# An antibody Fv against a Salinicola DUF968 protein

The target is a DUF968 domain-containing protein from Salinicola: MKRTALKRKTALTARQPMRRKSPRKREASPKPRKTDPRFRSPAYLRWVRSMPCCVCLQDATDAHHVIGLGWGLSGMGMTAPDSFAMPACRECHGDIHRDPELQRHQSDWLLQIIGYGLRQFPAGPIHDALIEARTFVMSKWEGSQ

The starting Fv, numbered sequentially along each chain, is: VH: EVQLVESGGGLIQPGGSLRLSCAASGITISSSAMTWVRQAPGKGLEWVSVIDRHGKTKYADSVKGRFTISRDNSKNTLYLQMSSLRAEDTAVYYCAREIPTGAFDVWGQGTTVTVSS VL: DIQLTQSPSFLSASVGDRVTITCRASQGIYLSLAWYQQKPGKAPNLLIYAAYRLESGVPSRFSGSGSGTEFTLTISSLQPEDFATYYCQQSQQYPFTFGQGTKLEIK

Backbone model:
């Protein structure tokens, strides 16, 4: 079981973990299922909420994190990384959670908002996270069987 | 099977009124954004109006104040109330279902409105 | 409002040809583009949505590409039944708008 690294993928190679050649970089203290540090950015989410709702195009109020696509990005009380959020008004946000038909469109909505976000954040940690998220979403979108 | 069927078109004088209907089967119209699109003779497609899943509406500037989109969920029917009709409103009027990406995946056959004096 | 400009306005091609139709947006619309086929006297039919996605039941010879402001519809091997007018449509913002159309005639 191996996890992935970096230019990568999450770009991707599987979230799996790692084995080490006994480096100590991350070894300080053991962390349970040491989760990958998920990208979290209040600044990015604030910007996402300033965009039109991905469903109805009215003003968004919420940042909806991707769910329900079997991507392994959420679960056990954790939401997907903030780079996988999309704008939604309150009503449509609730609808996405209740409606599998709406959930199927999240990959399209993510590619849209990430594209705009890469121009809004042309460098830095947000930009890097968005590049990784775009690569991940494209691998699911184009390679889906 | 999903189907949309428009009706209510006809010949009307300028300044007149008509109500178009779009009866849906195989879908629940309150679950989707529903749209009217028109096409003047020999011309391209023009978006006219939408009513979204929450009942909010938008209109093209060319019809704003003269046309009203609505729906009756108990009859699963979309309406377009047209008033103060002008010659430039002459067109085939289609109702269409909008998918969440904003494309129109189901269209009716169209109903023709002719406004002439 | 977002203007969509299609080119060419008219296209004549032979069965078996690869055909490309272009749609240009006056501002960025990311992937919010759809393509339709319309035959005379009929309603439009959706071919492609989200710039790339093939609608169910549409033959695989149709494909879409592009993002931002420049988009293409490609027919990889033209068939006699592909004689029609083709429209692009943006859904980035209301009012939604359509390109002026491309009439495809088969030689």

All structures here are computed, and the effects on binding are predictions that no experiment has tested.

## The VL loops and the target helix bearing D108 and Q112

VL Q92N is predicted to be strongly affinity-enhancing. The glutamine in CDR-L3 only grazes target L57, whereas the asparagine hydrogen-bonds to target Q112 and Y116. VL I29 and L31 also gain backbone hydrogen bonds to target Q112. Shortening the side chain probably places its amide where the helix can use it. This mutant becomes the best design so far.

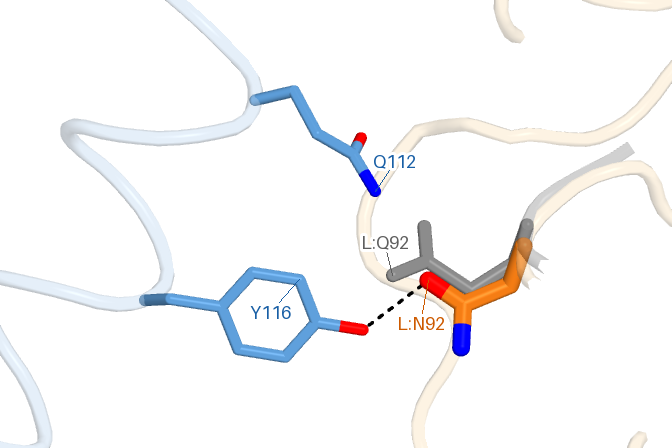
VL Q92N, with the old side chain in gray, the new one in orange, and target Q112 and Y116 in blue. Dashes in these pictures mark polar contacts in a single prediction; some don't hold up in repeat predictions, and the text doesn't count them.

What VL R53L does to predicted binding, relative to the best design so far, is reduce it sharply. The CDR-L2 arginine forms a salt bridge with target D108, hydrogen-bonds to S107 and lies against W141. Leucine offers neither charge nor polar groups, and the mutant cannot be placed reliably on the target. Arginine stays.

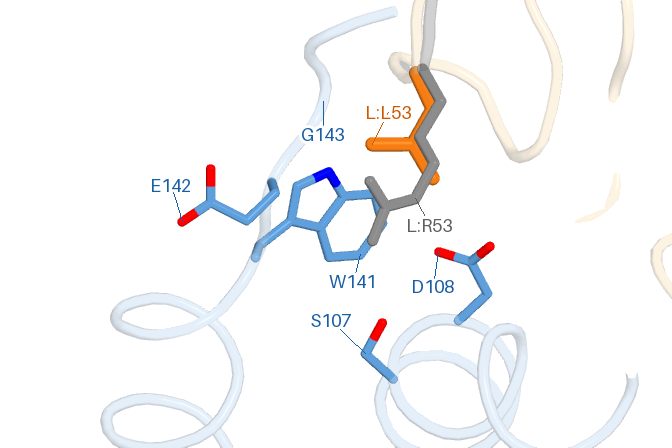
VL R53L laid onto the earlier pose, near target S107, D108 and W141.

VH T101L + VL S56Y is expected to be highly detrimental to binding. VH T101 in CDR-H3 rests against target D108, while VL S56 has no lasting contact with the target. The double mutant has no dependable pose, so the loss cannot be assigned to either mutation. Both are dropped.

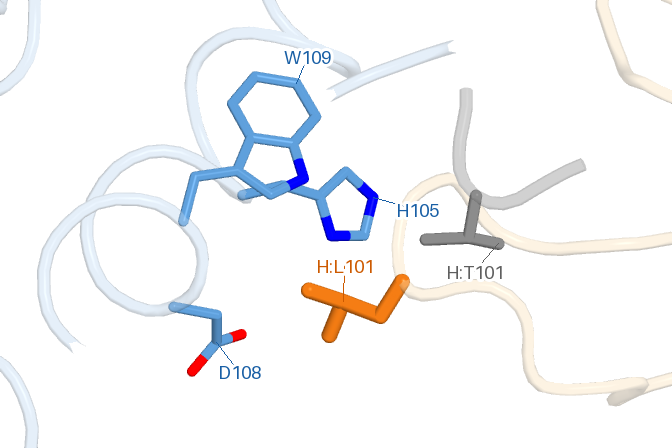
VH T101L beside target H105, D108 and W109.

Following VL L31V, modeled binding is greatly reduced. The CDR-L1 leucine sits against target L111, but valine only brushes target D108. The pose shifts, and VL I29 loses its backbone hydrogen bond to target Q112. Valine may be too short to preserve the hydrophobic contact, and leucine is retained.

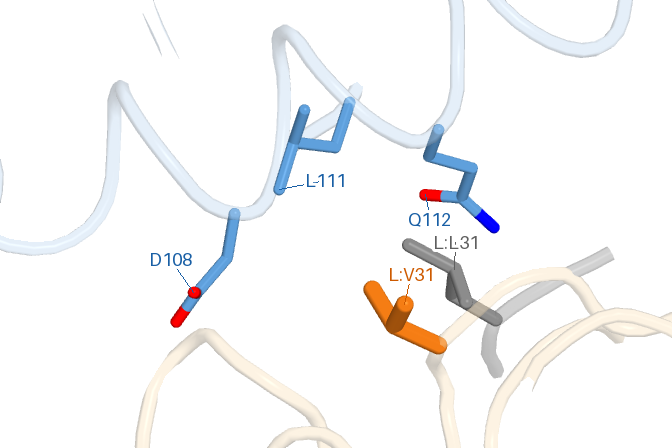
VL L31V with target D108, L111 and Q112.

The prediction for VL R53Q is a large loss of affinity. Glutamine can donate hydrogen bonds, as the arginine does to target S107, but cannot replace the salt bridge with target D108. As with leucine, no trustworthy pose emerges, suggesting that polarity alone is insufficient here. The mutation is discarded.

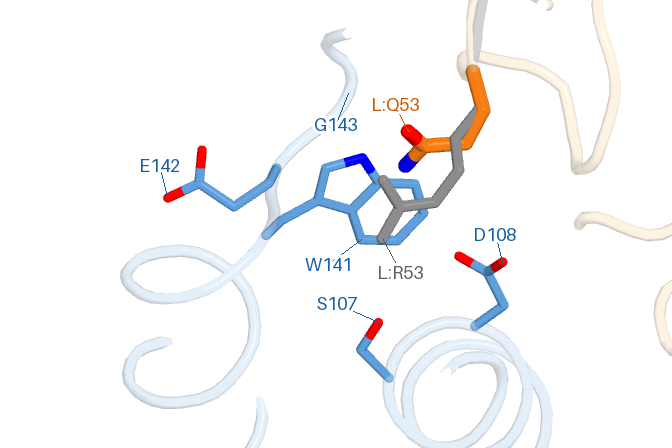
VL R53Q superimposed on the earlier pose, with target S107, D108 and W141.

What VL S32A + VL Y52F does to computed binding is improve it. VL S32 hydrogen-bonds to target Q112, and the alanine does so through its backbone. Phenylalanine keeps the tyrosine's contact with target W141, while elsewhere VH R53 gains contact with target L102. Both hydroxyls seem dispensable, although neither mutation can be credited alone. The pair is carried forward.

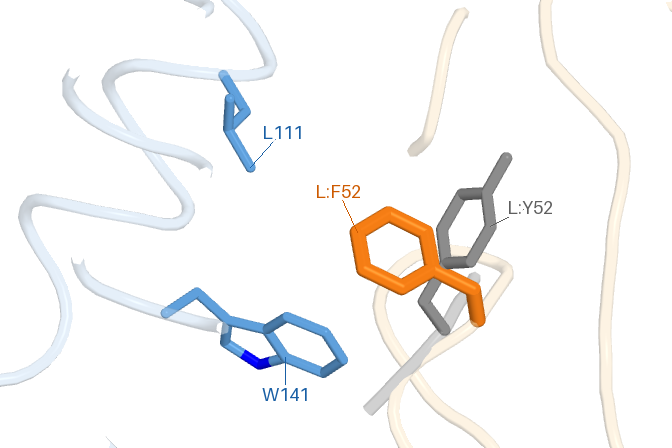
VL Y52F beside target L111 and W141.

VL L31R is expected to be detrimental relative to the best design so far. The backbone hydrogen bond to target Q112 survives, but the contact with target L111 disappears and the pose moves. Valine gives up the same contact, which suggests that this site suits leucine's combination of reach and hydrophobicity. Leucine remains.

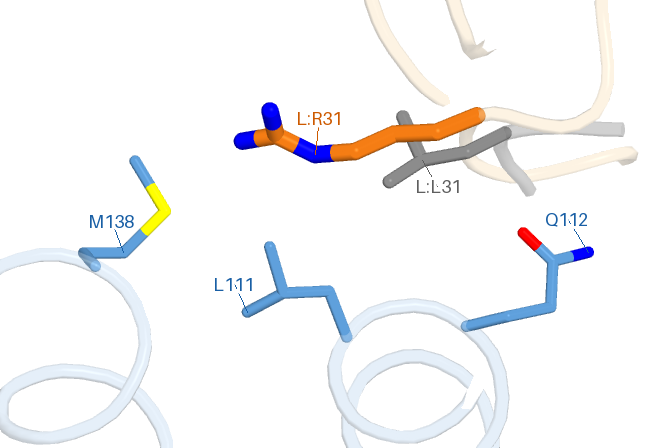
VL L31R with target L111, Q112 and M138.

Following VL R53N, predicted binding falls steeply. The arginine's salt bridge with target D108 and its packing against W141 give way, in a shifted pose, to glancing contacts with target R15, D108 and W141. Leucine, glutamine and asparagine are all shorter and uncharged, so reach, charge or both probably matter. Arginine is kept.

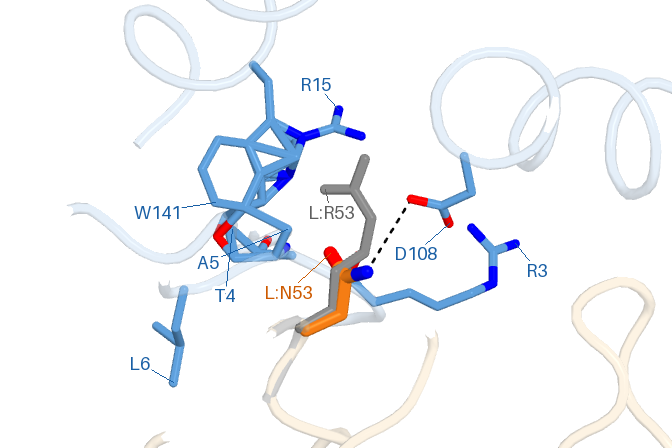
VL R53N with the old binder laid onto the new pose, near target R15, D108 and W141.

## CDR-H2 and CDR-L2, opposite target E91 and W141

VH K56E is predicted to be strongly affinity-reducing. In the best design so far, this lysine lies against target Q58 and forms a salt bridge with target E91. The mutant finds no well-defined pose, plausibly because reversing the charge turns attraction into repulsion. It is set aside.

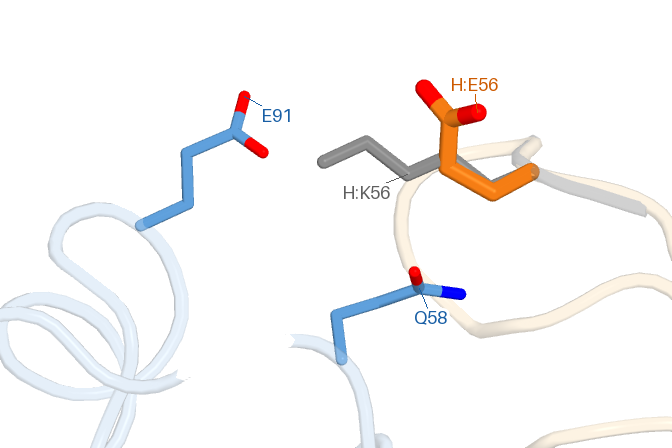
VH K56E laid onto the earlier pose, with target Q58 and E91.

What VL Y49N + VL F52L does to modeled binding is essentially nothing. VL framework position 49 skims target D108 with either side chain, and leucine takes over the contact with target W141. The pose shifts and VL R53 loses its packing against target D108, without an evident net cost. An aromatic ring thus seems optional at VL 52, at least in this pairing. Neither mutation is adopted.

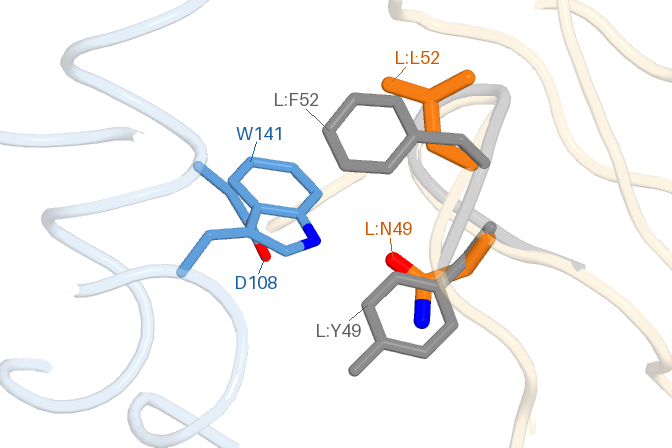
VL Y49N + VL F52L with the old binder laid onto the new pose, beside target D108 and W141.

## The VH loops and CDR-L1, from target D95 to Y116

VH P100Q is expected to be very detrimental to binding. The CDR-H3 proline nestles among target L102, H105 and W109 and makes a backbone hydrogen bond to W109. With glutamine, the placement of the Fv becomes uncertain. The compact ring probably both fits this largely nonpolar patch and holds the loop in shape, so a flexible polar side chain would be a poor substitute. Proline stays.

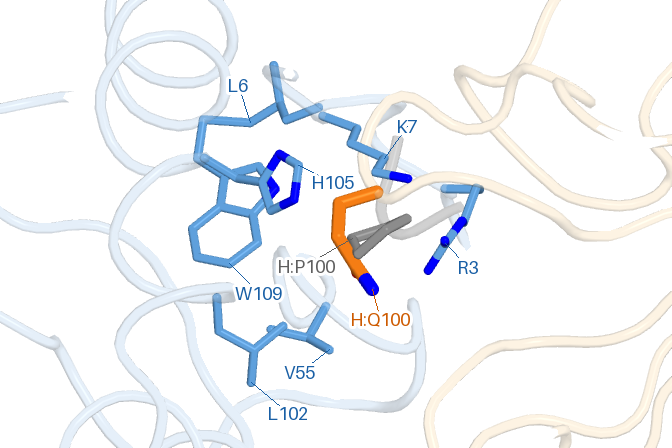
VH P100Q with target V55, L102, H105 and W109.

Following VL I29T, computed binding is about the same. Both residues make a backbone hydrogen bond to target Q112. Because the contact runs through the main chain, exchanging one beta-branched side chain for another may matter little. The design keeps isoleucine.

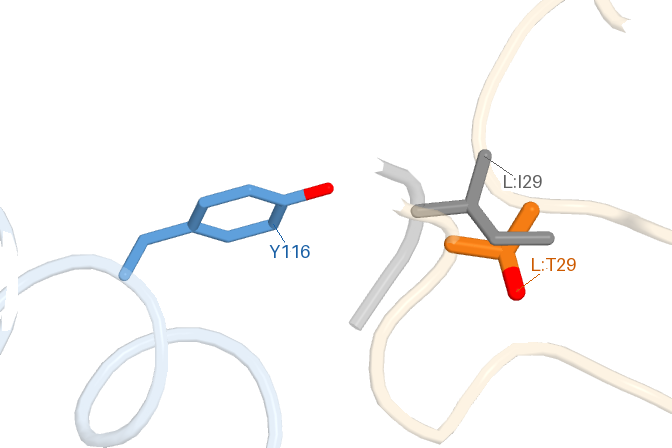
VL I29T near target Y116.

The prediction for VH R53K + VL Y30L is a large drop in affinity. VH R53 forms salt bridges with target D95 and D99 and touches L102, while lysine retains only D95. At VL 30, leucine keeps the tyrosine's contacts with target Q112, G115 and Y116 but loses L111. The pose also shifts. Either mutation could be responsible, and neither is kept.

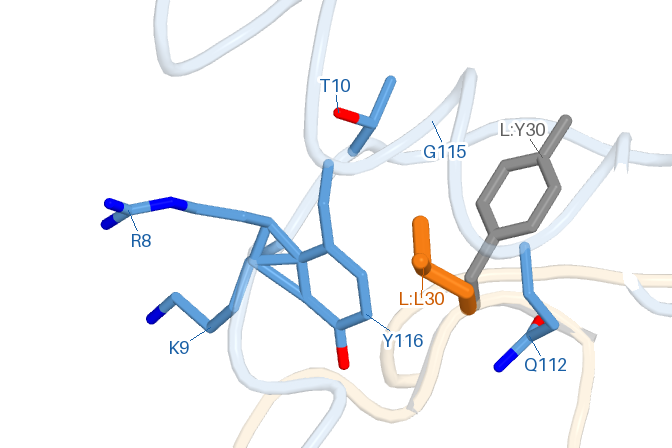
VL Y30L with the old binder laid onto the new pose, near target Q112, G115 and Y116.

What VH R53Y does to predicted binding is weaken it greatly. Tyrosine hydrogen-bonds to target D95 and leans on V55, but the arginine's salt bridges and its contact with target L102 are gone. The pose moves, and VL I29 loses its backbone hydrogen bond to target Q112. Like lysine, tyrosine fails to engage target D99, suggesting that arginine's broad charged group is valuable for spanning the aspartates. Arginine is retained.

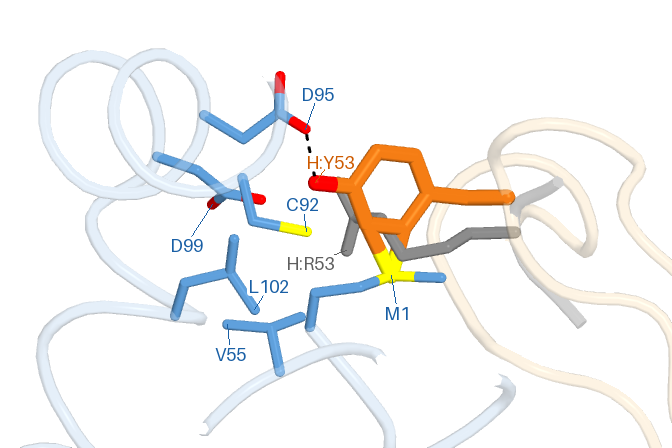
VH R53Y with target V55, D95, D99 and L102.

VH T101K is expected to be highly detrimental to binding. The threonine touches target D108, so a salt bridge might seem within reach, yet the lysine settles against target W109 instead. Backbone hydrogen bonds are lost from VH P100 to target W109, VL G28 to target Y116, and VL I29 to target Q112. A long side chain may crowd this spot, which would also fit the earlier double mutant containing leucine. Threonine stays.

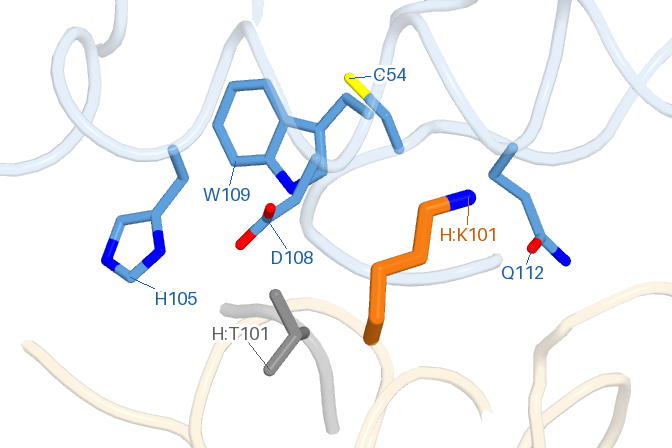
VH T101K among target H105, D108, W109 and Q112.

## The target loop from C54 to Q58

Following VH G102H, modeled binding is enhanced. The CDR-H3 glycine makes no persistent contact, whereas histidine hydrogen-bonds to the backbone of target C54 and lies against V55 and L57. VL F52 also gains contact with target M138. The ring appears to fill unused space, offering a polar nitrogen to the main chain and a flat surface to the aliphatic residues. This mutant becomes the best design so far.

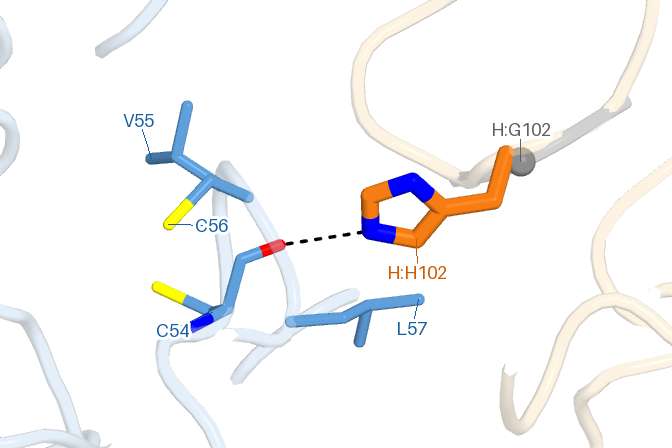
VH G102H beside target C54, V55, C56 and L57.

VH K58Y is predicted to be affinity-neutral. The CDR-H2 lysine scarcely reaches target Q58, while tyrosine both rests against it and hydrogen-bonds to it. The contacts do not explain why this brings no gain. The mutation is not carried forward.

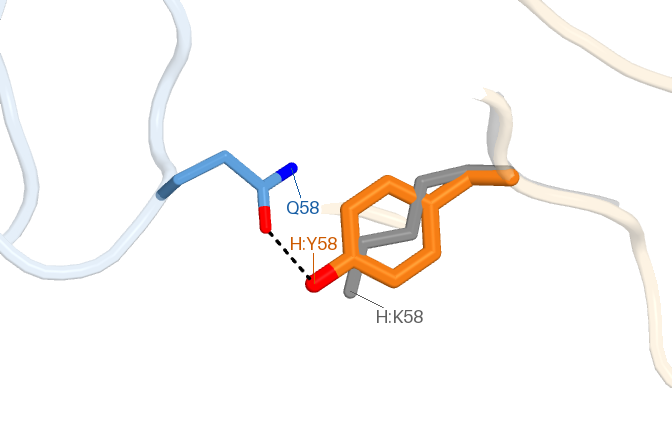
VH K58Y next to target Q58.

## The interface as a whole

The best design overall carries VH G102H + VL S32A + VL Y52F + VL Q92N. It is predicted to bind far better than the starting Fv, and its interface is modeled with confidence.

Its sequence is: VH: EVQLVESGGGLIQPGGSLRLSCAASGITISSSAMTWVRQAPGKGLEWVSVIDRHGKTKYADSVKGRFTISRDNSKNTLYLQMSSLRAEDTAVYYCAREIPTHAFDVWGQGTTVTVSS VL: DIQLTQSPSFLSASVGDRVTITCRASQGIYLALAWYQQKPGKAPNLLIYAAFRLESGVPSRFSGSGSGTEFTLTISSLQPEDFATYYCQQSNQYPFTFGQGTKLEIK

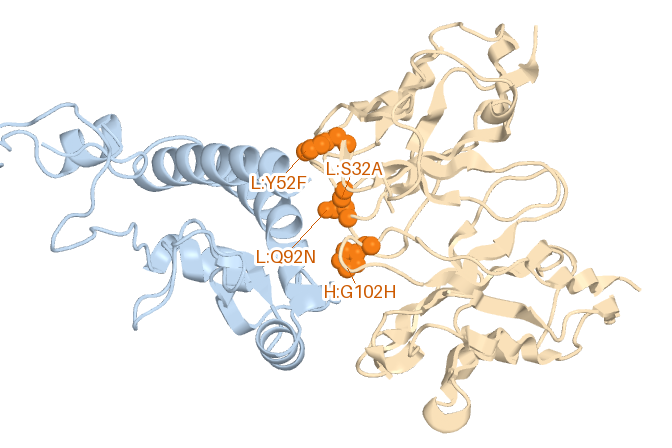
The final complex, with the target in pale blue, the binder in pale orange and the side chains that differ from the start as orange spheres.

The predictions favor a binder that meets this target's acidic residues with long, positively charged side chains: VL R53 at target D108, VH R53 across target D95 and D99, and VH K56 at target E91. At target Q112 and Y116, they favor hydrogen bonds from the short amide of VL N92 and from the CDR-L1 backbone.

Nonpolar surfaces appear to call for a close fit. The favored residues are VH P100 against target L102, H105 and W109, with a small threonine beside it at VH 101, and VL L31 against target L111. VL 52 suits a hydrophobic side chain at target W141. Histidine is preferred to glycine at VH 102, where it bonds to the target's loop backbone and joins VL Y94 and F96 around target L57.

The predictions argue against neutralizing either arginine, reversing the charge of VH K56, replacing VH P100 with a flexible polar residue, lengthening VH T101, or making VL L31 shorter or charged. Threonine at VL 29 and tyrosine at VH 58 appear tolerated but offer no computed advantage.